Engineer: A glutamate sits among the greasy side chains on one helix of our target, a DUF2461 domain-containing protein from Chryseobacterium. The starting design is an 81-residue minibinder.

The target sequence is: MASQISSKVFDFLKLIEKNNNREWFNDNKNLFTEAQLDFQNFTEELITEMGKFDEHILKIDAKKSLLRIYRDTRFSKDKTPYKTYFGASLGMGKMNSKAGFYLHVEPGKSFLGSGIYLPDSPVLKEIRKEISLFKDDS

The starting binder is: MSYERFNEVLLELARFVAEYQAELAKVARYFEPVIYIDDDGSRVKLAFRGAPKNAKRREAVRKALRDFREHVDELEREAER

Folding the sequences together gives this model.
Amino acid sequence: MASQISSKVFDFLKLIEKNNNREWFNDNKNLFTEAQLDFQNFTEELITEMGKFDEHILKIDAKKSLLRIYRDTRFSKDKTPYKTYFGASLGMGKMNSKAGFYLHVEPGKSFLGSGIYLPDSPVLKEIRKEISLFKDDS
Amino acid sequence: MSYERFNEVLLELARFVAEYQAELAKVARYFEPVIYIDDDGSRVKLAFRGAPKNAKRREAVRKALRDFREHVDELEREAER
């Protein structure tokens, strides 16, 4: 079976967005586990394909690059406990702690970025603003 | 919805990013480049996080964006041969 971002990934993310609470997540943890595995497998394929152009990328461990599903809500107005996206920080630097790229999969908001990302509302707002600036240039 | 095209386009974008990392780094001096993709893989847009605050930095950013876009255009021409 080909590794790919599947309906399991997008369907889970849509479900967690509407049911973002601990009780629902615990009752449906199999959906998360299956979606995360598909995302991990895709991240492995992505590393392999990028590695054809930069061998240093091949050293990245896909499983360790995945962001955790849990949000840190201690200082947030939004107390939903779970992220509504999957992310992978794909480090390429010689210093090992720096991500070279960031893979982000979220319904309607997916992107591949350069640098270290932990997207939140301000980051997503800026991305949308910059996209609008370049639509008229094309 | 089928996500086959989303996967194919995203992998192609990843290959592009890896191949042209040096050009992306020039732009990243000013703000972070981001390549947005629609769920069905039908649309791809290059965007940048942040905005320069003064006219001199804005011009440097515009030059970097033009250079990057020209490189993308070269890649597309090579793919057609």

How do they meet?

Analyst: The structures and outcomes here are all computed, not measured. That glutamate, the target's Glu49, forms a salt bridge with Arg15 in the binder's first helix, which also covers target Phe42, Leu46, Met50, Phe53 and Phe101. The binder's first strand pairs with the target strand running from Ser110 to Ser114. Each variant is built on the current lead, the best design so far, and compared with it.

Engineer: E4L+V34M+R49I: good idea or bad idea for binding?

Analyst: Bad idea; predicted binding drops sharply. Originally, the binder's Glu4 in the first helix grazes target Gln4, Val34 in the first strand rests on target Phe111, and Arg49 in the second strand meets target Val123. The variant has no reliable placement, so I cannot describe new contacts or single out a change.

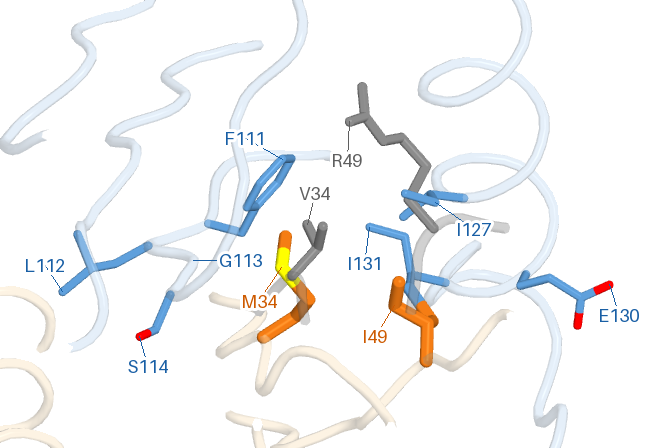
V34M+R49I near target Phe111, Ile127 and Glu130, with old side chains gray, new ones orange and target residues blue. Dashes in these pictures mark polar contacts in a single prediction; only those that persist from model to model count as bonds in the text.

Engineer: Is the L13F variant worse at binding than the current lead?

Analyst: No, it is predicted to be equivalent. In the first helix, Phe13 settles against target Leu112, which Leu13 only brushes. The binder shifts, though, gaining some contacts while its Leu10, Ala14 and Val17 lose others. The bigger ring may simply trade one patch of packing for another.

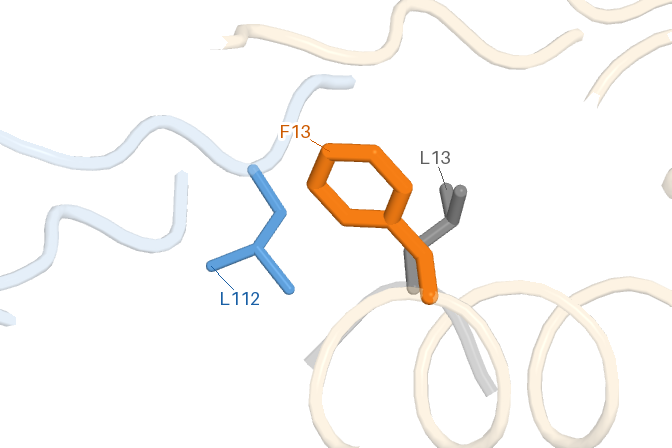
L13F beside target Leu112.

Engineer: Is L46I predicted to improve on the current lead?

Analyst: No, the two come out roughly equal. Neither leucine nor isoleucine at this second-strand position keeps a lasting contact with the target, which may explain the indifference even though the binder moves.

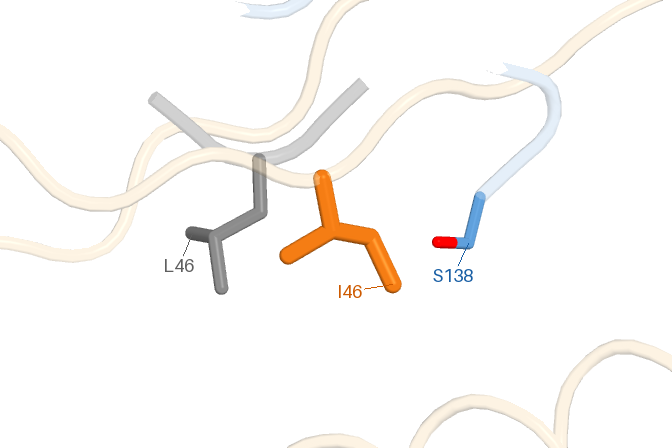
L46I with target Ser138.

Engineer: Would Y3I help or hurt?

Analyst: It hurts; predicted binding falls. Tyr3, in the binder's opening loop, lies against target Ser6, Ser7 and Phe10. Ile3 keeps Ser6 and Phe10 but exchanges Ser7 for Ile5, and the binder shifts. These similar contacts do not clearly explain the drop.

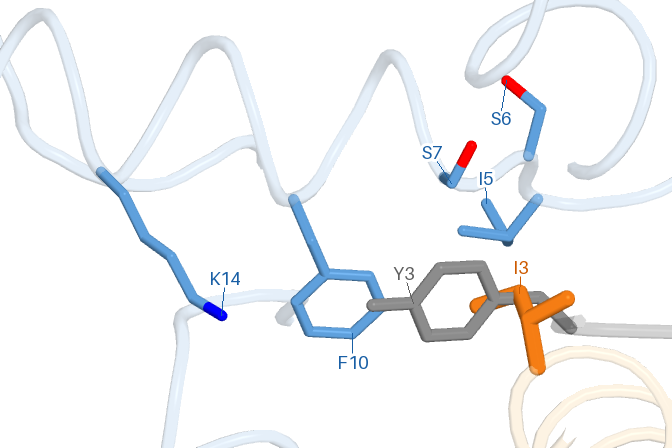
Y3I near target Ile5, Ser6, Ser7 and Phe10.

Engineer: Does E32D+Y36F+I37M bind worse than the current lead?

Analyst: Yes, far worse in the prediction. All three lie in the pairing strand. Glu32 skims target Ser114 and Ile116, Tyr36 skims Ser110 and Phe111, and Ile37 packs against Ser110 and hydrogen-bonds to it through the backbone. No dependable complex emerges afterward. Methionine favors strands less than isoleucine, so the pairing may suffer, but no change is isolated.

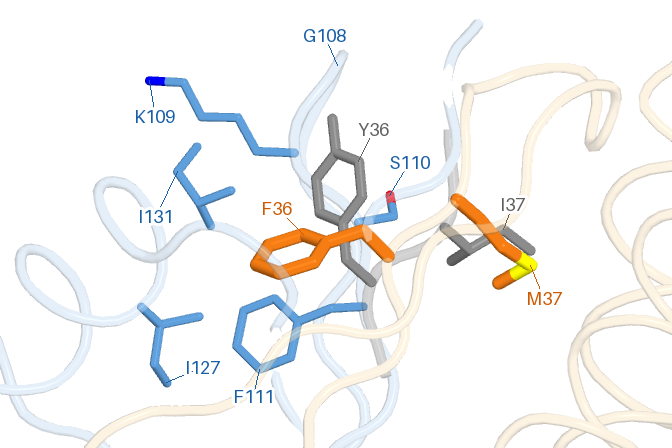
Y36F+I37M near target Ser110 and Phe111.

Engineer: Would V17L+Y30W be an improvement?

Analyst: Yes, a predicted improvement, and it becomes the current lead. In the first helix, Leu17 meets target Phe101 and Leu112, as Val17 does. In the first strand, neither Tyr30 nor Trp30 touches the target consistently. The binder's Glu32 gains target Gly115, while its Asn7 and Ile37 lose some packing. Leucine suits helices better than valine and may fill this greasy spot more fully, though either change could be responsible.

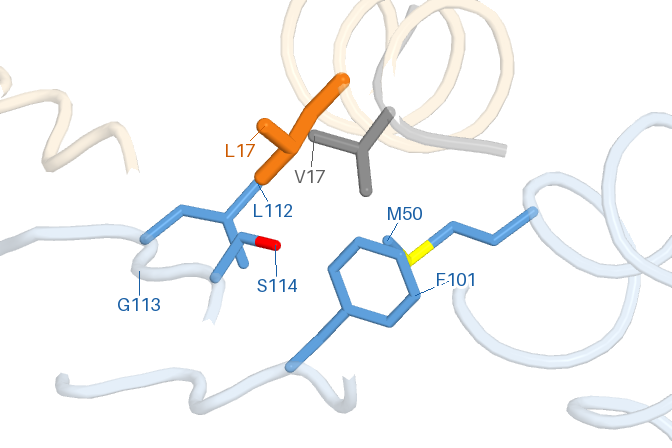
V17L near target Met50, Phe101 and Leu112.

Engineer: D39Y: good idea or bad?

Analyst: Bad; predicted binding falls steeply. Asp39, in the loop after the pairing strand, nestles against target Phe10 and Pro107 and hydrogen-bonds to the backbone of Gly108. With tyrosine, the binder finds no convincing position. A short polar side chain may fit this corner in a way a bulky ring cannot.

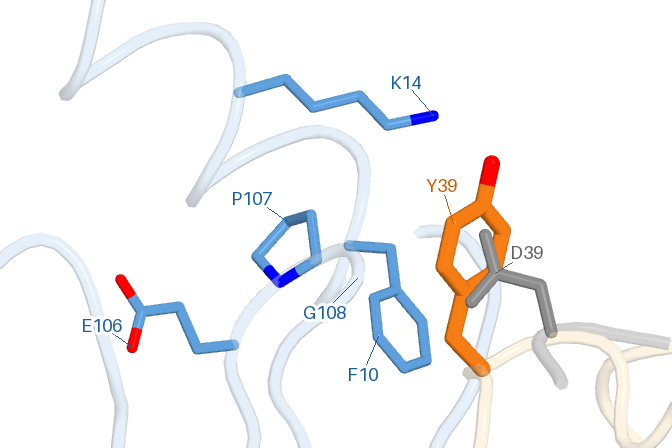
D39Y near target Phe10, Pro107 and Gly108.

Engineer: Is Y3L+D39Y worse than the current lead?

Analyst: Yes, it is predicted to be much worse. Leu3 keeps the lead's contacts with target Ser7 and Phe10 and adds Ser6. Tyr39 holds none of the aspartate's contacts, and the binder's Phe48 loses target Phe134. Since D39Y alone also fares badly, it is the likelier cause.

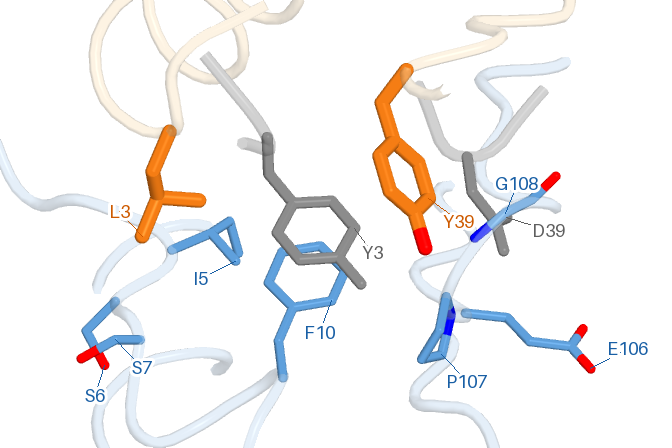
Y3L+D39Y near target Ser7, Phe10 and Gly108.

Engineer: Does P33I improve on the current lead?

Analyst: Yes, predicted binding improves, and the change is carried forward. In the pairing strand, Ile33 keeps proline's backbone hydrogen bond with target Ser114, though not its packing there. The binder's Phe31 gains packing on target Gly115 and a backbone bond with Ile116, and its Gln21 reaches Ala99, while Glu32 and Phe48 lose contacts. Proline lacks a backbone NH and distorts strands, so replacing it plausibly lets the pairing extend.

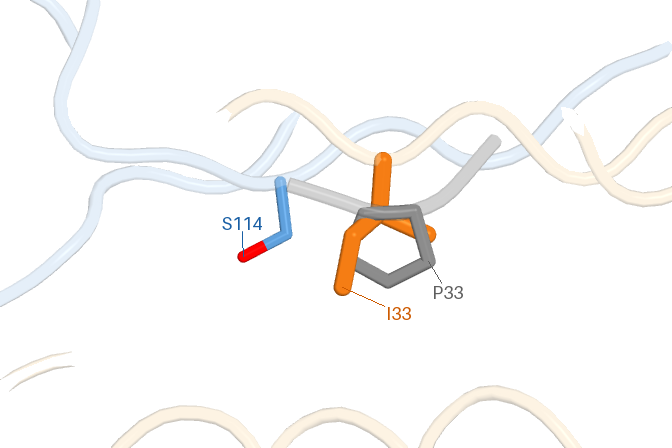
P33I beside target Ser114.

Engineer: Is Y3I+V34N a good move or a bad one?

Analyst: Neither, really. Predicted binding holds steady. Ile3 keeps target Phe10 and swaps Ser7 for Ile5 and Ser6, while Asn34 rests on target Phe111 just as valine does. Y3I alone sets the starting design back, so its effect may depend on the rest of the binder.

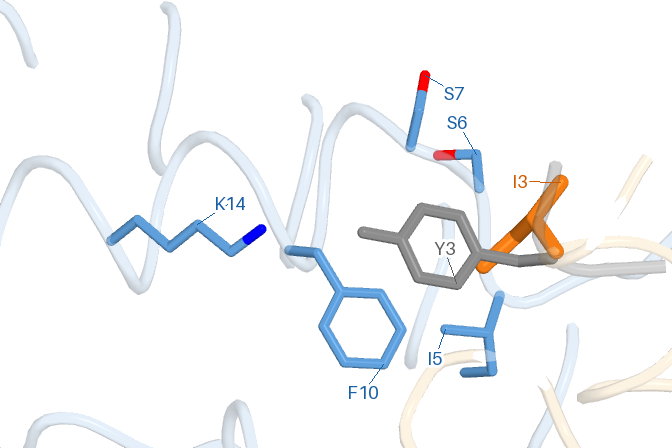
Y3I with target Ile5, Ser6, Ser7 and Phe10.

Engineer: Is F31Y+V34N a weaker binder than the current lead?

Analyst: No, it is predicted to be on a par. Tyr31 preserves phenylalanine's packing on target Gly115 and Ile116 and its backbone bond to Ile116, and also touches Ser114. Asn34 again meets target Phe111. The ring and the pairing survive, which may be why the added polarity matters little.

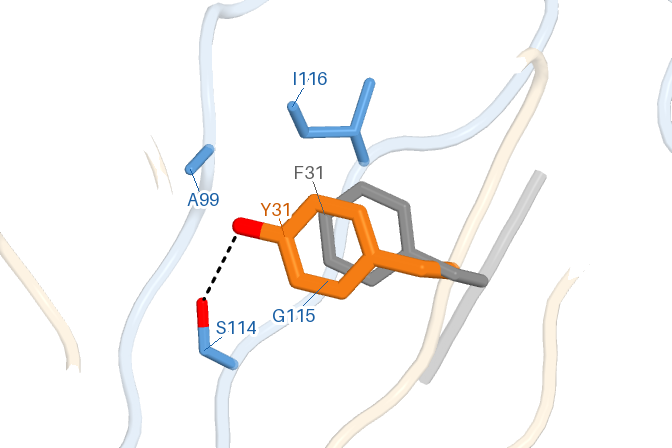
F31Y near target Ser114, Gly115 and Ile116.

Engineer: Would Y3M be a step forward?

Analyst: No, it is roughly equal in the prediction. Flexible Met3 retains tyrosine's contacts with target Ser7 and Phe10 and adds Ile5 and Ser6. This lead apparently needs no ring there, and touching more residues brings no benefit.

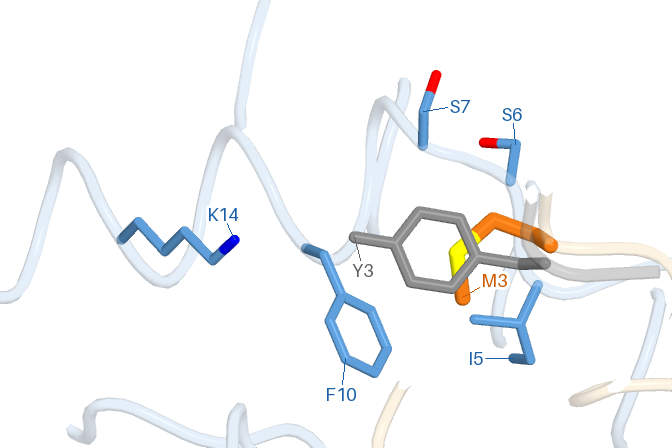
Y3M near target Ile5, Ser6, Ser7 and Phe10.

Engineer: Y3I+E32V+I35V: good or bad for binding?

Analyst: Neither; predicted binding stays level. Ile3 again trades target Ser7 for Ile5 and Ser6. In the current lead, Glu32 lies against target Tyr117 and hydrogen-bonds to Ser121; Val32 instead meets the greasy Leu118 and Ile127. Val35 keeps isoleucine's backbone bond with target Leu112. The binder shifts, its Val34 reaching target Ile131 and its Arg49 forming a salt bridge with Glu130. Gains and losses may cancel.

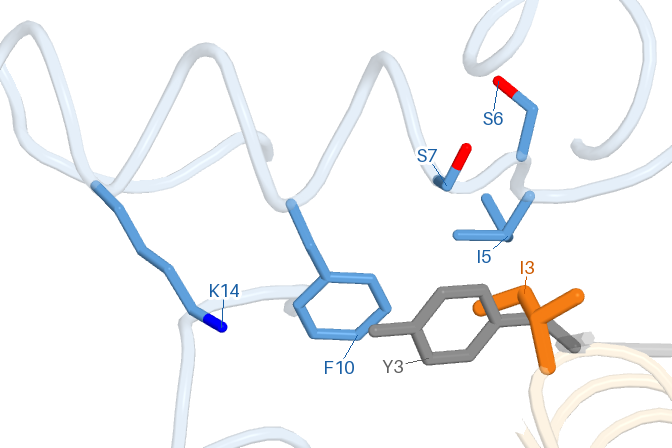
Y3I alongside target Ile5, Ser6 and Phe10.

Engineer: Is I37Y+D39E worse than the current lead?

Analyst: Yes, by a wide predicted margin. Tyr37 keeps isoleucine's packing and backbone bond with target Ser110 and adds Phe111. Glu39 keeps target Phe10 and the bond to Gly108 but loses Pro107, and the binder's Phe6 loses target Ser110. Such modest differences hardly explain the drop. Both side chains grow, so crowding is possible, but I cannot separate their effects.

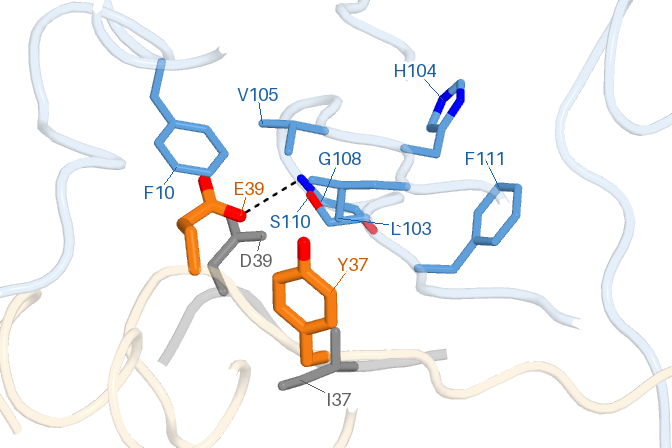
I37Y+D39E near target Phe10, Gly108, Ser110 and Phe111.

Engineer: Is R15L+Q21E+E32M an improvement?

Analyst: No, it is predicted to be about equal. Leu15 gives up the salt bridge but still covers target Glu49 and Phe53, adding Met50. Further along that helix, Glu21 keeps glutamine's contacts with target Ala99 and Phe101 but puts a negative charge near Asp54. Met32 leaves target Tyr117 and Ser121 for Val123, Glu126 and Ile127, and the binder's Leu11 trades target Leu46 for Met1. New packing may offset the poorer charge pairing.

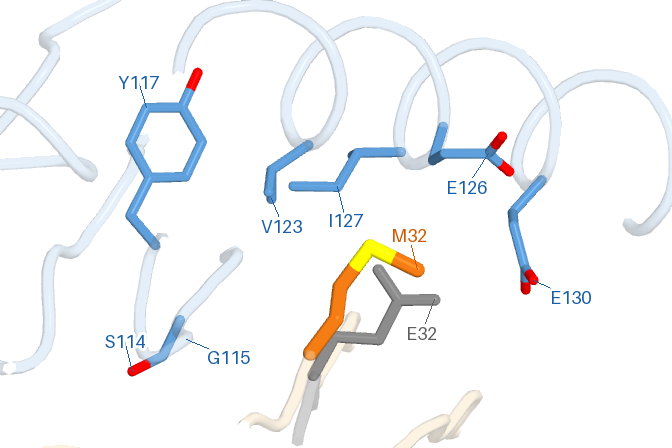
E32M near target Tyr117, Val123, Glu126 and Ile127.

Engineer: L11P+E32Q: good idea or bad idea?

Analyst: Neither; predicted binding is essentially unchanged. In the first helix, Pro11 keeps target Phe42 and gains Met1 but loses leucine's contacts with Glu45 and Leu46. Gln32 gives up target Tyr117 and Ser121 and only grazes Ser114 and Gly115. The contacts do not explain this tolerance, and since proline usually disrupts helices, I would not generalize from it.

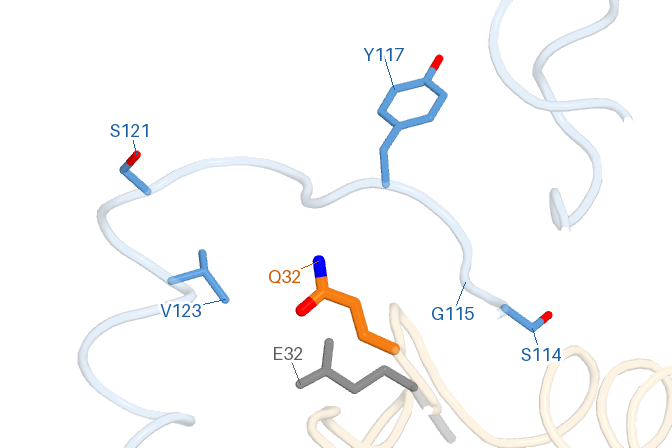
E32Q near target Ser114, Gly115, Tyr117 and Ser121.

Engineer: Is Q21R+I35V+A47V worse than the current lead?

Analyst: No, it is predicted to be better, and it becomes the lead. Gln21 rests on target Ala99 and Phe101. Arg21 keeps Phe101, trades Ala99 for Lys98, and hydrogen-bonds to Ser114 and the backbone of Lys98. Val35 retains the backbone bond with target Leu112, and neither alanine nor valine at second-strand position 47 stays in touch with the target. Arginine's reach and hydrogen-bond donors offer a plausible explanation, but the valines could contribute too.

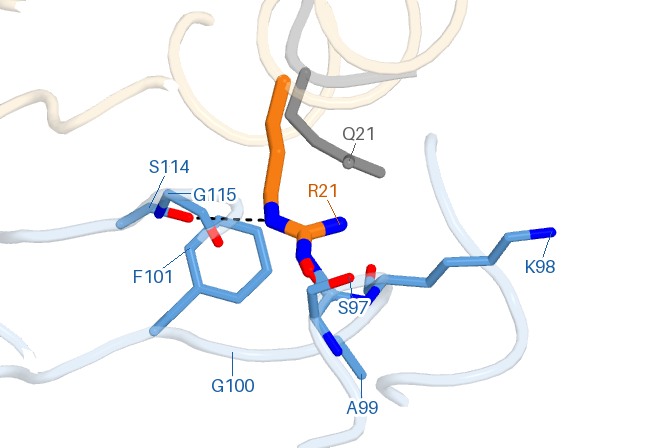
Q21R near target Lys98, Ala99, Phe101 and Ser114.

Engineer: Which design is best overall?

Analyst: That one, carrying V17L+Q21R+Y30W+P33I+I35V+A47V. It is predicted to be far better than the start, with a confidently modelled interface.

Its sequence is: MSYERFNEVLLELARFLAEYRAELAKVARWFEIVVYIDDDGSRVKLVFRGAPKNAKRREAVRKALRDFREHVDELEREAER

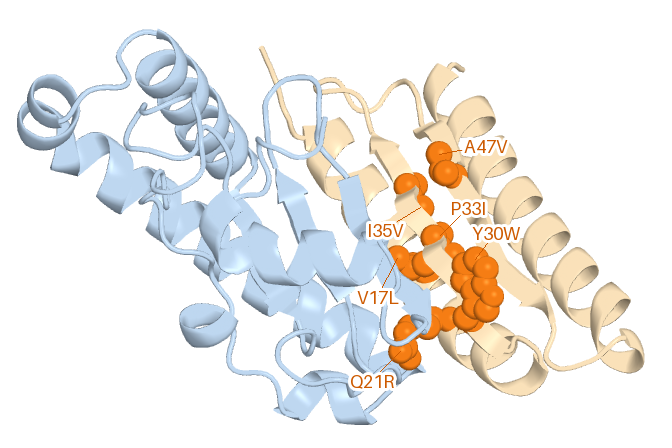
The whole final complex, target pale blue and binder pale orange, with side chains that differ from the start as orange spheres.

Engineer: So what does this target want from a binder?

Analyst: The predictions favor a hydrophobic helix face beside a regular pairing strand. On the helix, the binder's Phe6, Leu10, Leu11, Ala14, Leu17 and Ala18 cover target Phe10, Phe42, Leu46, Met50, Phe53, Phe101 and Leu112. A long hydrogen-bond donor at binder position 21 appears to suit target Lys98 and Ser114, although it arrives with other changes. The salt bridge to target Glu49 seems negotiable.

On the strand, binder positions 31, 33, 35 and 37 bond through the backbone to target Ile116, Ser114, Leu112 and Ser110. The predictions favor a ring at 31 and branched, strand-friendly residues at the others, most clearly isoleucine over proline at 33. Positions 3, 32 and 34 accept several side chains in the later leads without a net gain.

They also favor keeping the short Asp39 against target Pro107 and Gly108, with Ile37 just before it. Avoid tyrosine at 39 and be wary of enlarging either residue: every variant that alters one of them is predicted to be far worse, although only D39Y appears on its own.